The target was the succinylglutamate desuccinylase/aspartoacylase catalytic domain-containing protein of unclassified Saccharibacteria. Its site was largely helical, with adjoining strand and loop residues, and mixed nonpolar patches with arginines and lysines.

Target sequence: MRIKKIYVIACLHGDEPFGLKVLAHLRQVGDERIIRQVGHPEALAKRKEFLEANLNRSFGPDAPPSKEARIAKHILRDIKAHQPDLIIDIHTAECAVGKSAIICQINRQCLDIVKRLGMDYVFENVPTISRQNLVGQNPDKSIILEFGRGLRSDQLALGVARKIADLLTDEPAPKVKLKVYSKTRCIGNNEAAGIKLENYVFNKKLGGYPYLVGKNTYTEYAGFLAQKEERL

Starting binder, a 120-residue nanobody: QWQLVESGGGLVQAGGSLRLSCTASGFTISNYILGWYRQTAGNEREWVALITIDGDAYYADSVKGRFTISRDNAKNTVYLQMNSLKPEDTAVYYCTARDADEFDPDSEYWGQGTPVTVSS

The predicted pose of the binder on its target:
Amino acid sequence: MRIKKIYVIACLHGDEPFGLKVLAHLRQVGDERIIRQVGHPEALAKRKEFLEANLNRSFGPDAPPSKEARIAKHILRDIKAHQPDLIIDIHTAECAVGKSAIICQINRQCLDIVKRLGMDYVFENVPTISRQNLVGQNPDKSIILEFGRGLRSDQLALGVARKIADLLTDEPAPKVKLKVYSKTRCIGNNEAAGIKLENYVFNKKLGGYPYLVGKNTYTEYAGFLAQKEERL
Amino acid sequence: QWQLVESGGGLVQAGGSLRLSCTASGFTISNYILGWYRQTAGNEREWVALITIDGDAYYADSVKGRFTISRDNAKNTVYLQMNSLKPEDTAVYYCTARDADEFDPDSEYWGQGTPVTVSS
């Protein structure tokens, strides 16, 4: 699959400004095949995750009316107008998840892209969340890059921008193995009560590997769980 | 010690144009995300526009196509060109600057505001 156009979006949440550094470096690259967007400029300006509703839960047809639901429709129209071969959505987390990618379809093509982007972990998008988030709206060509605690440097942003631009070349993926987490679900808040959760560490009580635990952005659940870990 | 100072506000007739300027002193804006807000009496500040460090501009729906934000890092200044002005654009306009490298909410600078009145 030759990638000829990439859509890179950052700041679906206004309190995650790291992606702006990546967008700035991509502008310096100057390749017209790379589309750069800020997802939620007003939330970014106000340093808020969102204004009325979580934008990355507002992309599905069941989203209640909100400022974010209107923004989500605009983003989808913008993506459709550009016809990208790949959509990259840049997020950060305040928990220790390292350099991770979230994808809907675990296949050779997606894993090779994640390897070329220099990520170490892959988490399969939770099926119930896929109806609601941006990556789930184009599941065959969308990747979230999720950068854990402390991963905010300009050097990292430059490296990410260069790796994104390199995807436009026909280079083979590096010979590395990813830790891939699949068969995923949400962790209920009551289910998590009294349990110490650690990202990527098998939890015997839950029967799986937690992901994005310790993040306070979810009121409905304590994080995510994968029942399967592979090295691919 | 560091501040943002808006200028260029005033009275203008509907359909007219006005250019606001906001100059920083005590810091350089080159690594700052810059913005404009406006406020009418008794209401919350309304976001108007944002310009990133690399110059990409974003606008509230109410001003899209009529307003243009720009930056001149050499002059340490951010601008808001306001065209096709309407009476509902009447407000006090504030500029802001936020360090692109810093998550800390206390690192944001605000101007004192410049009033704009659009008469019918």
């Amino acid at each position: 699959m030759r990638i000829k156009k990439i859509y890179v979006i950052a700041c679906l949440h206004g309190d995650e400004p790291f992606g702006l550094k990546v967008l700035a470096h991509l502008r310096q690259v100057g390749d017209e095949r790379i589309i750069r967007q800020v997802g939620h400029p007003e939330a970014l300006a106000k340093r808020k995750e969102f204004l009325e509703a979580n934008l990355n839960r507002s992309f599905g047809p069941d989203a209640p009316p909100s400022k974010e639901a209107r923004i989500a429709k605009h983003i989808l129209r913008d993506i459709k107008a550009h016809q990208p071969d790949l959509i990259i959505d840049i997020h950060t987390a305040e928990c220790a998840v390292g350099k991770s990618a979230i994808i809907c379809q675990i296949n050779r093509q997606c894993l090779d892209i994640v390897k070329r982007l220099g990520m170490d972990y892959v988490f399969e998008n939770v099926p119930t969340i896929s109806r609601q988030n941006l990556v789930g709206q184009n599941p065959d060509k969308s990747i979230i890059l999720e950068f854990g605690r402390g991963l905010r440097s300009d050097q990292l942003a430059l490296g990410v921008a260069r790796k994104i631009a390199d995807l436009l070349t026909d280079e083979p993926a590096p010979k590395v193995k990813l830790k891939v987490y699949s068969k995923t679900r949400c962790i209920g808040n009551n289910e998590a009560a009294g349990i110490k959760l650690e990202n990527y560490v098998f939890n015997k009580k839950l029967g799986g590997y937690p992901y994005l635990v310790g993040k306070n952005t979810y009121t409905e659940y304590a994080g995510f769980l994968a029942q399967k870990e592979e090295r691919l | 010690q560091w501040q943002l100072v808006e200028s260029g506000g005033g009275l203008v007739q509907a359909g007219g144009s006005l250019r606001l300027s906001c100059t920083a002193s005590g810091f350089t804006i080159s690594n700052y995300i810059l913005g404009w807000y406006r406020q009418t009496a008794g209401n919350e500040r309304e976001w108007v526009a944002l310009i990133t460090i690399d110059g990409d501009a974003y606008y509230a729906d109410s001003v899209k196509g009529r307003f243009t934000i720009s930056r001149d890092n050499a002059k340490n200044t951010v601008y808001l060109q306001m065209n096709s002005l309407k009476p509902e654009d009447t407000a006090v306009y504030y500029c802001t600057a936020r360090d692109a490298d810093e998550f800390d909410p206390d690192s944001e600078y605000w101007g004192q505001g410049t009033p704009v009145t659009v008469s019918s």

Numbering is sequential along each chain and follows no antibody scheme. All structures and outcomes reflect a computed view of the interface, not laboratory measurement.

Initially, the binder's Tyr37, Trp47, Leu50 and Tyr58 covered the target between Val38 and Lys46. In CDR2, Asp54 and Asp56 faced target Arg27 and Arg36, while CDR3 reached target Pro17, Lys21 and Arg47.

## Round 1: Asp54Leu and Asp56Lys

Engineered into the starting design, Asp54Leu and Asp56Lys were predicted to loosen binding greatly and were discarded. Both aspartates had formed salt bridges with target Arg36, and Asp56 also with Arg27. The variant could not be placed reliably, but a lysine facing these arginines would plausibly be repelled.

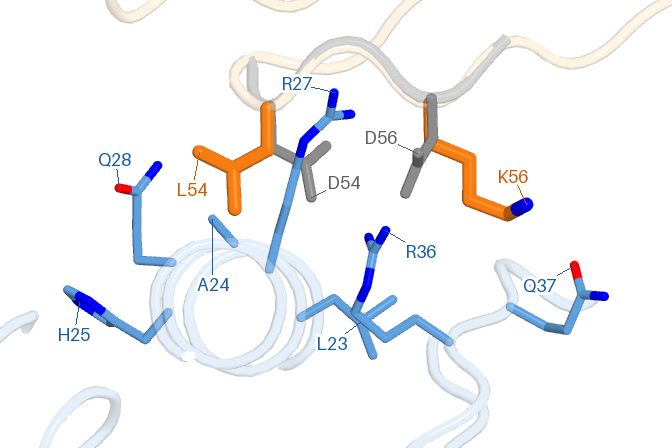
Asp54Leu and Asp56Lys, overlaid on the earlier pose near target Arg27 and Arg36, with old side chains gray, new ones orange and target residues blue. Dashes in these pictures mark polar contacts in a single prediction; only those that persist from model to model count as bonds in the text.

## Round 2: Phe103Asp

What Phe103Asp did to predicted binding was leave it about as it was, so phenylalanine stayed. This CDR3 position traded packing against target Pro17 for a backbone hydrogen bond to Arg47, which may have offset contacts lost elsewhere with target Ala45 and Lys46.

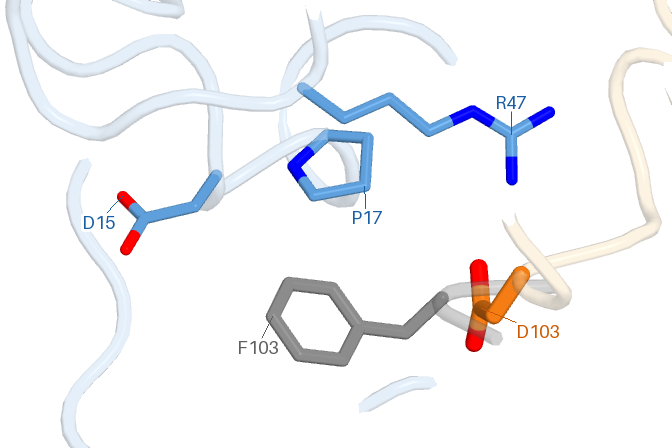
Phe103Asp beside target Asp15, Pro17 and Arg47.

## Round 3: Asp54Glu

Following Asp54Glu, the target was expected to be bound worse than by the running best, and the change was dropped. Asp54 had rested against target Ala24 and Arg27, with a backbone hydrogen bond to the latter. Glutamate kept the charge but gave no dependable pose, leaving the cause unclear.

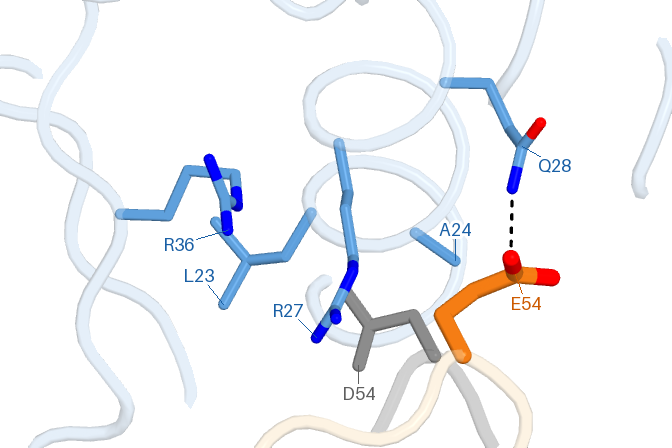
Asp54Glu near target Ala24, Arg27 and Arg36.

## Round 4: Ala100Ile

Ala100Ile was computed to be strongly affinity-enhancing and entered the running best. In CDR3, alanine had only grazed target Lys21, whereas isoleucine packed against Leu20, probably burying more nonpolar surface. Binder Glu108 also gained a salt bridge to target Arg47, although binder Arg98 and Asp104 lost hydrogen bonds.

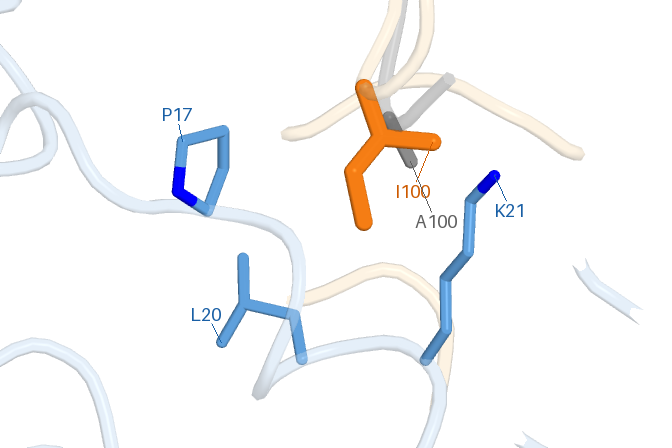
Ala100Ile with target Pro17, Leu20 and Lys21.

## Round 5: Asp54Trp

When Asp54Trp was modeled, the complex was about as stable as before, and the change was not kept. Tryptophan lay against target Leu23, Ala24 and Arg27, but the salt bridges from binder positions 54 and 56 disappeared. Added nonpolar contact may have compensated for the lost charge pairing.

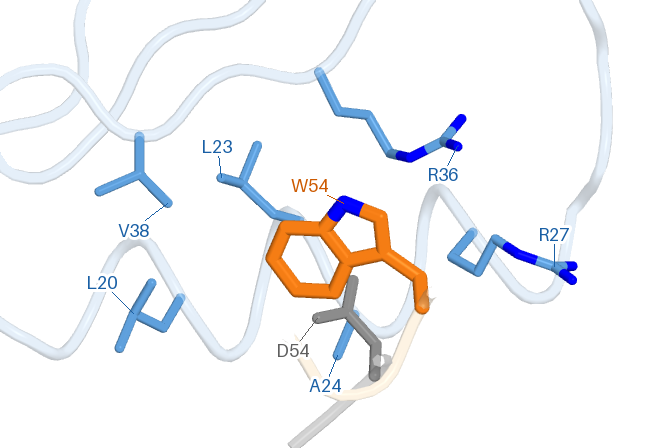
Asp54Trp beside target Leu23, Ala24 and Arg27.

## Round 6: Asp104Tyr

Introduced into the running best, Asp104Tyr tightened predicted binding and was carried forward. Either residue merely brushed target Arg47, suggesting an indirect effect through CDR3. Binder Phe103 gained packing with target Leu44 and Arg47, and binder Pro105 with Arg47. The positive charge of binder Arg98 also no longer sat close to that arginine.

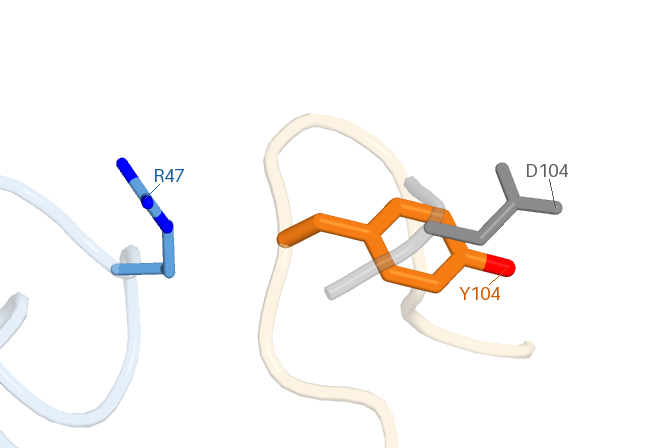
Asp104Tyr near target Arg47, with the old binder superimposed on the new pose.

## Round 7: Phe103Leu

The computed effect of Phe103Leu was to weaken binding, and it was set aside. The ring had spanned target Asp15, Pro17, Leu44 and Arg47, whereas leucine reached only Pro17. A smaller hydrophobic side chain apparently could not fill this space, and binder Arg98 again approached the like charge of target Arg47.

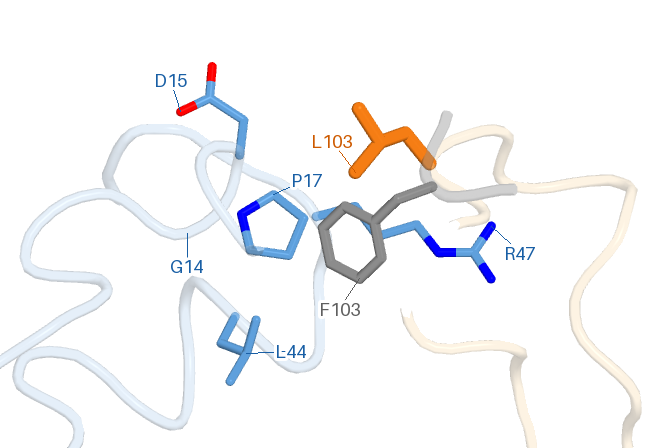
Phe103Leu among target Asp15, Pro17, Leu44 and Arg47.

## Round 8: Phe103Gly

After Phe103Gly, the target was predicted to be bound less well than by the running best, which was retained. Lacking a side chain, glycine replaced none of the ring's packing around target Pro17 and Leu44. It may also have made the loop more flexible.

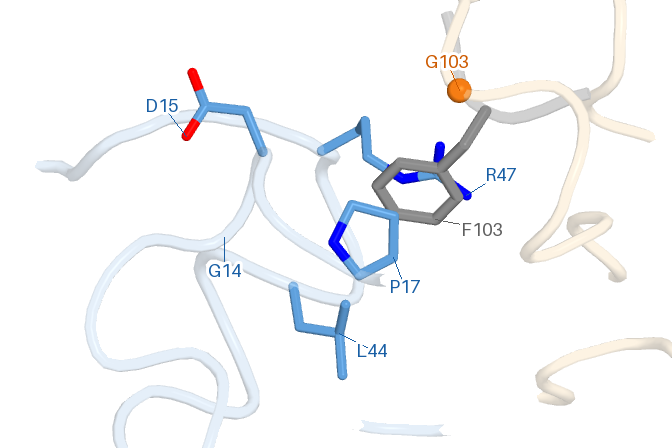
Phe103Gly with target Asp15, Pro17, Leu44 and Arg47.

## Round 9: Leu50Phe

Leu50Phe was predicted to be sharply affinity-reducing and was rejected. This CDR2 leucine had sat against target Leu44 and Ala45. Phenylalanine additionally reached target Pro41, but the pose shifted and binder Ile33 lost contact with target Leu20 and Leu44. The ring was probably too bulky for an already close fit.

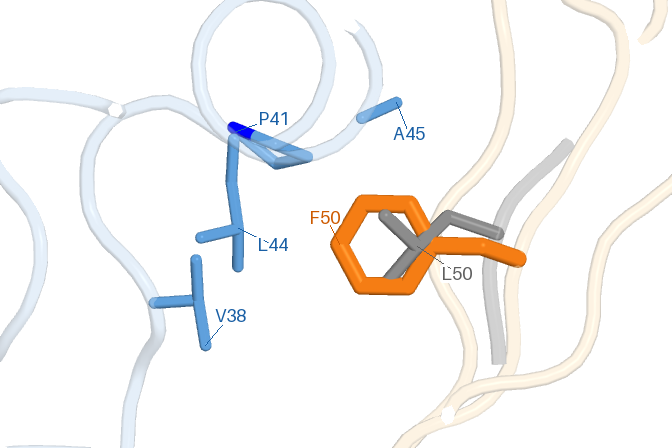
Leu50Phe near target Pro41, Leu44 and Ala45.

## Round 10: Asp56Glu

Modeling Asp56Glu left the stability of the complex essentially unaffected, and aspartate remained. Glutamate preserved the salt bridges to target Arg27 and Arg36 and added packing against Arg36, suggesting that these flexible partners could accommodate either length of acid.

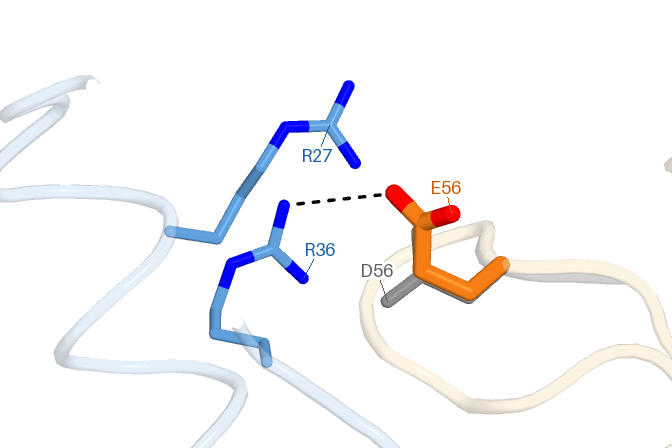
Asp56Glu with target Arg27 and Arg36.

## Round 11: Tyr58Leu and Pro105Asn

Built into the running best, Tyr58Leu and Pro105Asn greatly loosened predicted binding, and neither was kept. Leu58 still touched target Val38 and Pro41 but lacked tyrosine's hydrogen bond to the Val38 backbone. Position 105 exchanged packing against target Arg47 for a backbone hydrogen bond. The contributions of the two changes could not be separated.

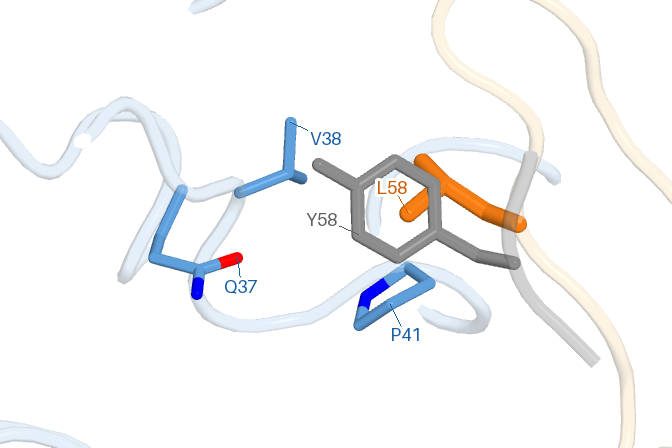
Tyr58Leu beside target Gln37, Val38 and Pro41.

## Round 12: Phe103Gln

What Phe103Gln did to modeled binding was weaken it, so the running best stood. Polar glutamine made no lasting contact with the surface the ring had covered, including target Pro17 and Leu44. Aspartate may have been tolerated in round 2 because Phe103 then touched only target Pro17 and had less to lose.

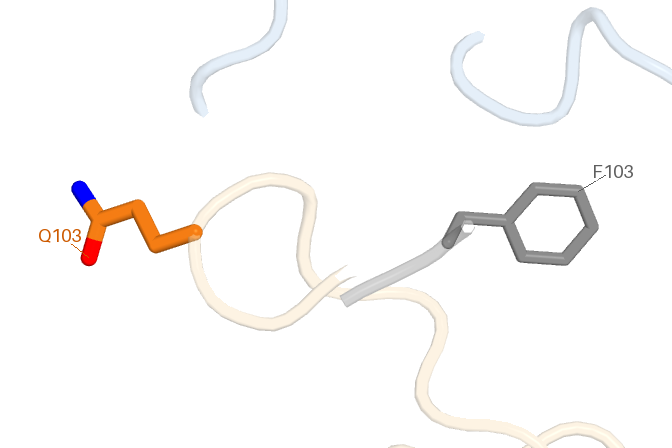
Phe103Gln, with the old binder superimposed on the new pose and no target residue near enough to draw.

## Round 13: Ile53Met and Tyr58Leu

Following Ile53Met and Tyr58Leu, the target was expected to be bound far worse, and both were discarded. Position 53 in CDR2 moved its contact from target Ala24 to Leu20, and binder Phe103 left target Pro17 and Leu44. Position 58 again lost its hydrogen bond to target Val38. That recurrence implicated the tyrosine hydroxyl, although Tyr58Leu was never tested alone.

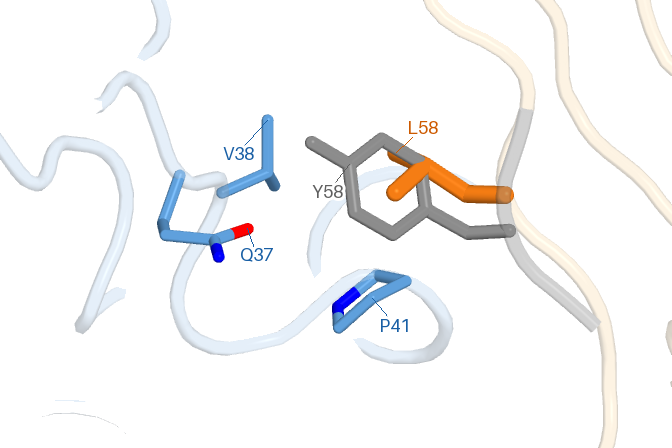
Tyr58Leu with target Gln37, Val38 and Pro41.

## Round 14: Tyr32Phe and Arg98Asn

Together, Tyr32Phe and Arg98Asn were computed to be affinity-enhancing and joined the running best. Position 32 in CDR1 made no persistent contact in either form. Position 98 gave up a hydrogen bond to the target Ala45 backbone for one to Arg47, which also gained a backbone hydrogen bond with binder Tyr104 and a salt bridge with binder Glu108. Removing a positive charge beside this arginine plausibly helped, but neither change was isolated.

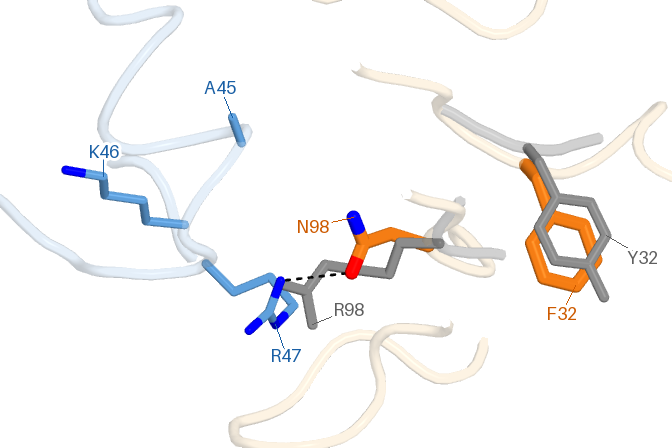
Arg98Asn and Tyr32Phe, shown with target Ala45, Lys46 and Arg47.

## Round 15: Glu102Asp and Glu108Leu

When Glu102Asp and Glu108Leu were modeled, the complex was about equally stable, and neither was adopted. Position 102 stayed off the interface. Leu108 kept the packing against target Arg47 without the salt bridge, suggesting that this charge pair was dispensable. The arginine also lost its hydrogen bond with binder Asn98 and gained one with the backbone of binder Pro105.

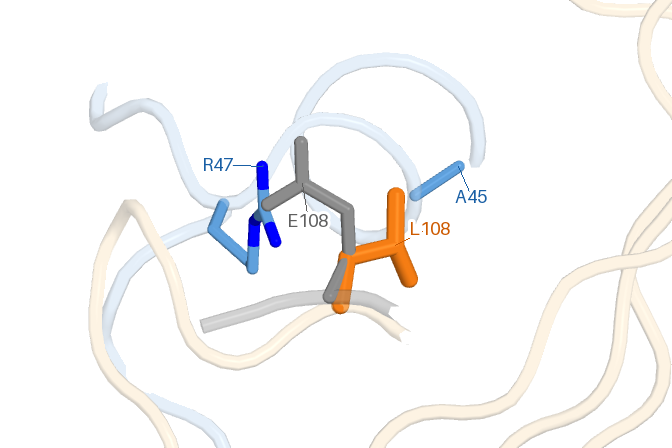
Glu108Leu near target Ala45 and Arg47.

## Round 16: Ile100Trp

Placed in the running best, Ile100Trp was predicted to loosen binding severely and was dropped. Isoleucine had fitted against target Pro17, Leu20 and Lys21. Tryptophan lost the Pro17 contact, and other CDR3 residues lost packing with target Leu44 and Arg47, suggesting that the large indole disturbed the loop's fit.

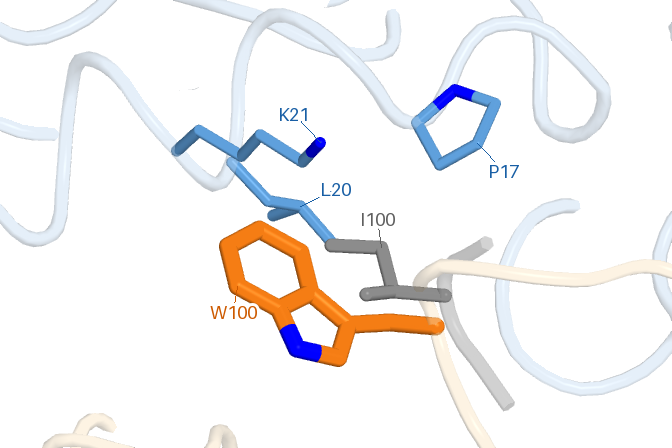
Ile100Trp beside target Pro17, Leu20 and Lys21.

## Round 17: Glu102Asp

On its own, Glu102Asp left predicted binding much as it was and was not retained. Neither acid steadily engaged the target from this CDR3 position, which probably explains why shortening the side chain mattered little.

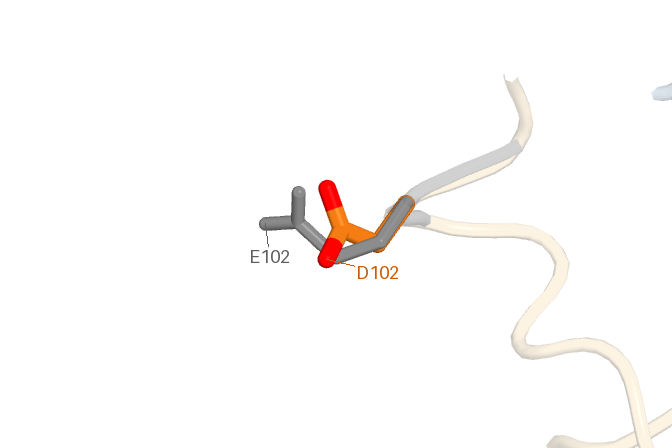
Glu102Asp, with no target residue close enough to show.

## Final design and predicted preferences

The overall best carried Tyr32Phe, Arg98Asn, Ala100Ile and Asp104Tyr. It was predicted to bind far better than the starting design, with a confidently modeled interface.

Final sequence: QWQLVESGGGLVQAGGSLRLSCTASGFTISNFILGWYRQTAGNEREWVALITIDGDAYYADSVKGRFTISRDNAKNTVYLQMNSLKPEDTAVYYCTANDIDEFYPDSEYWGQGTPVTVSS

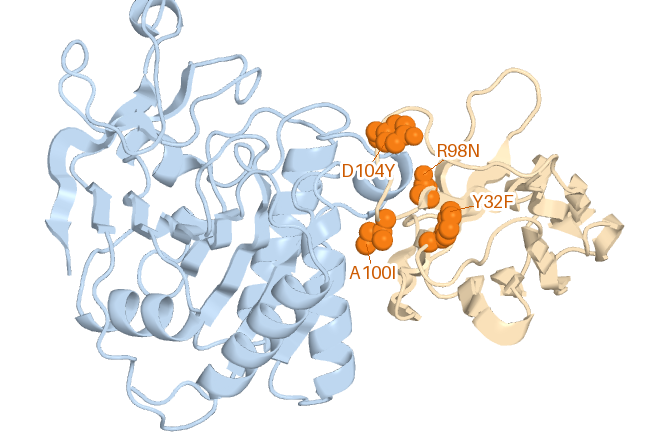
The final complex, with the target pale blue, the binder pale orange and side chains differing from the start as orange spheres.

The predictions favored nonpolar side chains sized to their patches: isoleucine at binder position 100 against target Pro17, Leu20 and Lys21; leucine at 50 against target Leu44 and Ala45; and phenylalanine at 103 across target Pro17, Leu44 and Arg47. Tyrosine at 104 helped, apparently indirectly. Evidence from paired changes also supported tyrosine at 58, hydrogen bonded to the target Val38 backbone, and neutral, polar asparagine at 98 beside target Arg47. Facing target Arg27 and Arg36, either acid served at 56, while 54 accepted aspartate or tryptophan. Binder Ile33, Tyr37, Trp47 and Asp101 also contacted the target but were never varied.

The predictions disfavored extra bulk at 50 or 100, loss of the ring at 103 once it was broadly packed, and glutamate at 54. Less certainly, they argued against leucine at 58 and against positive charges near the target's arginines.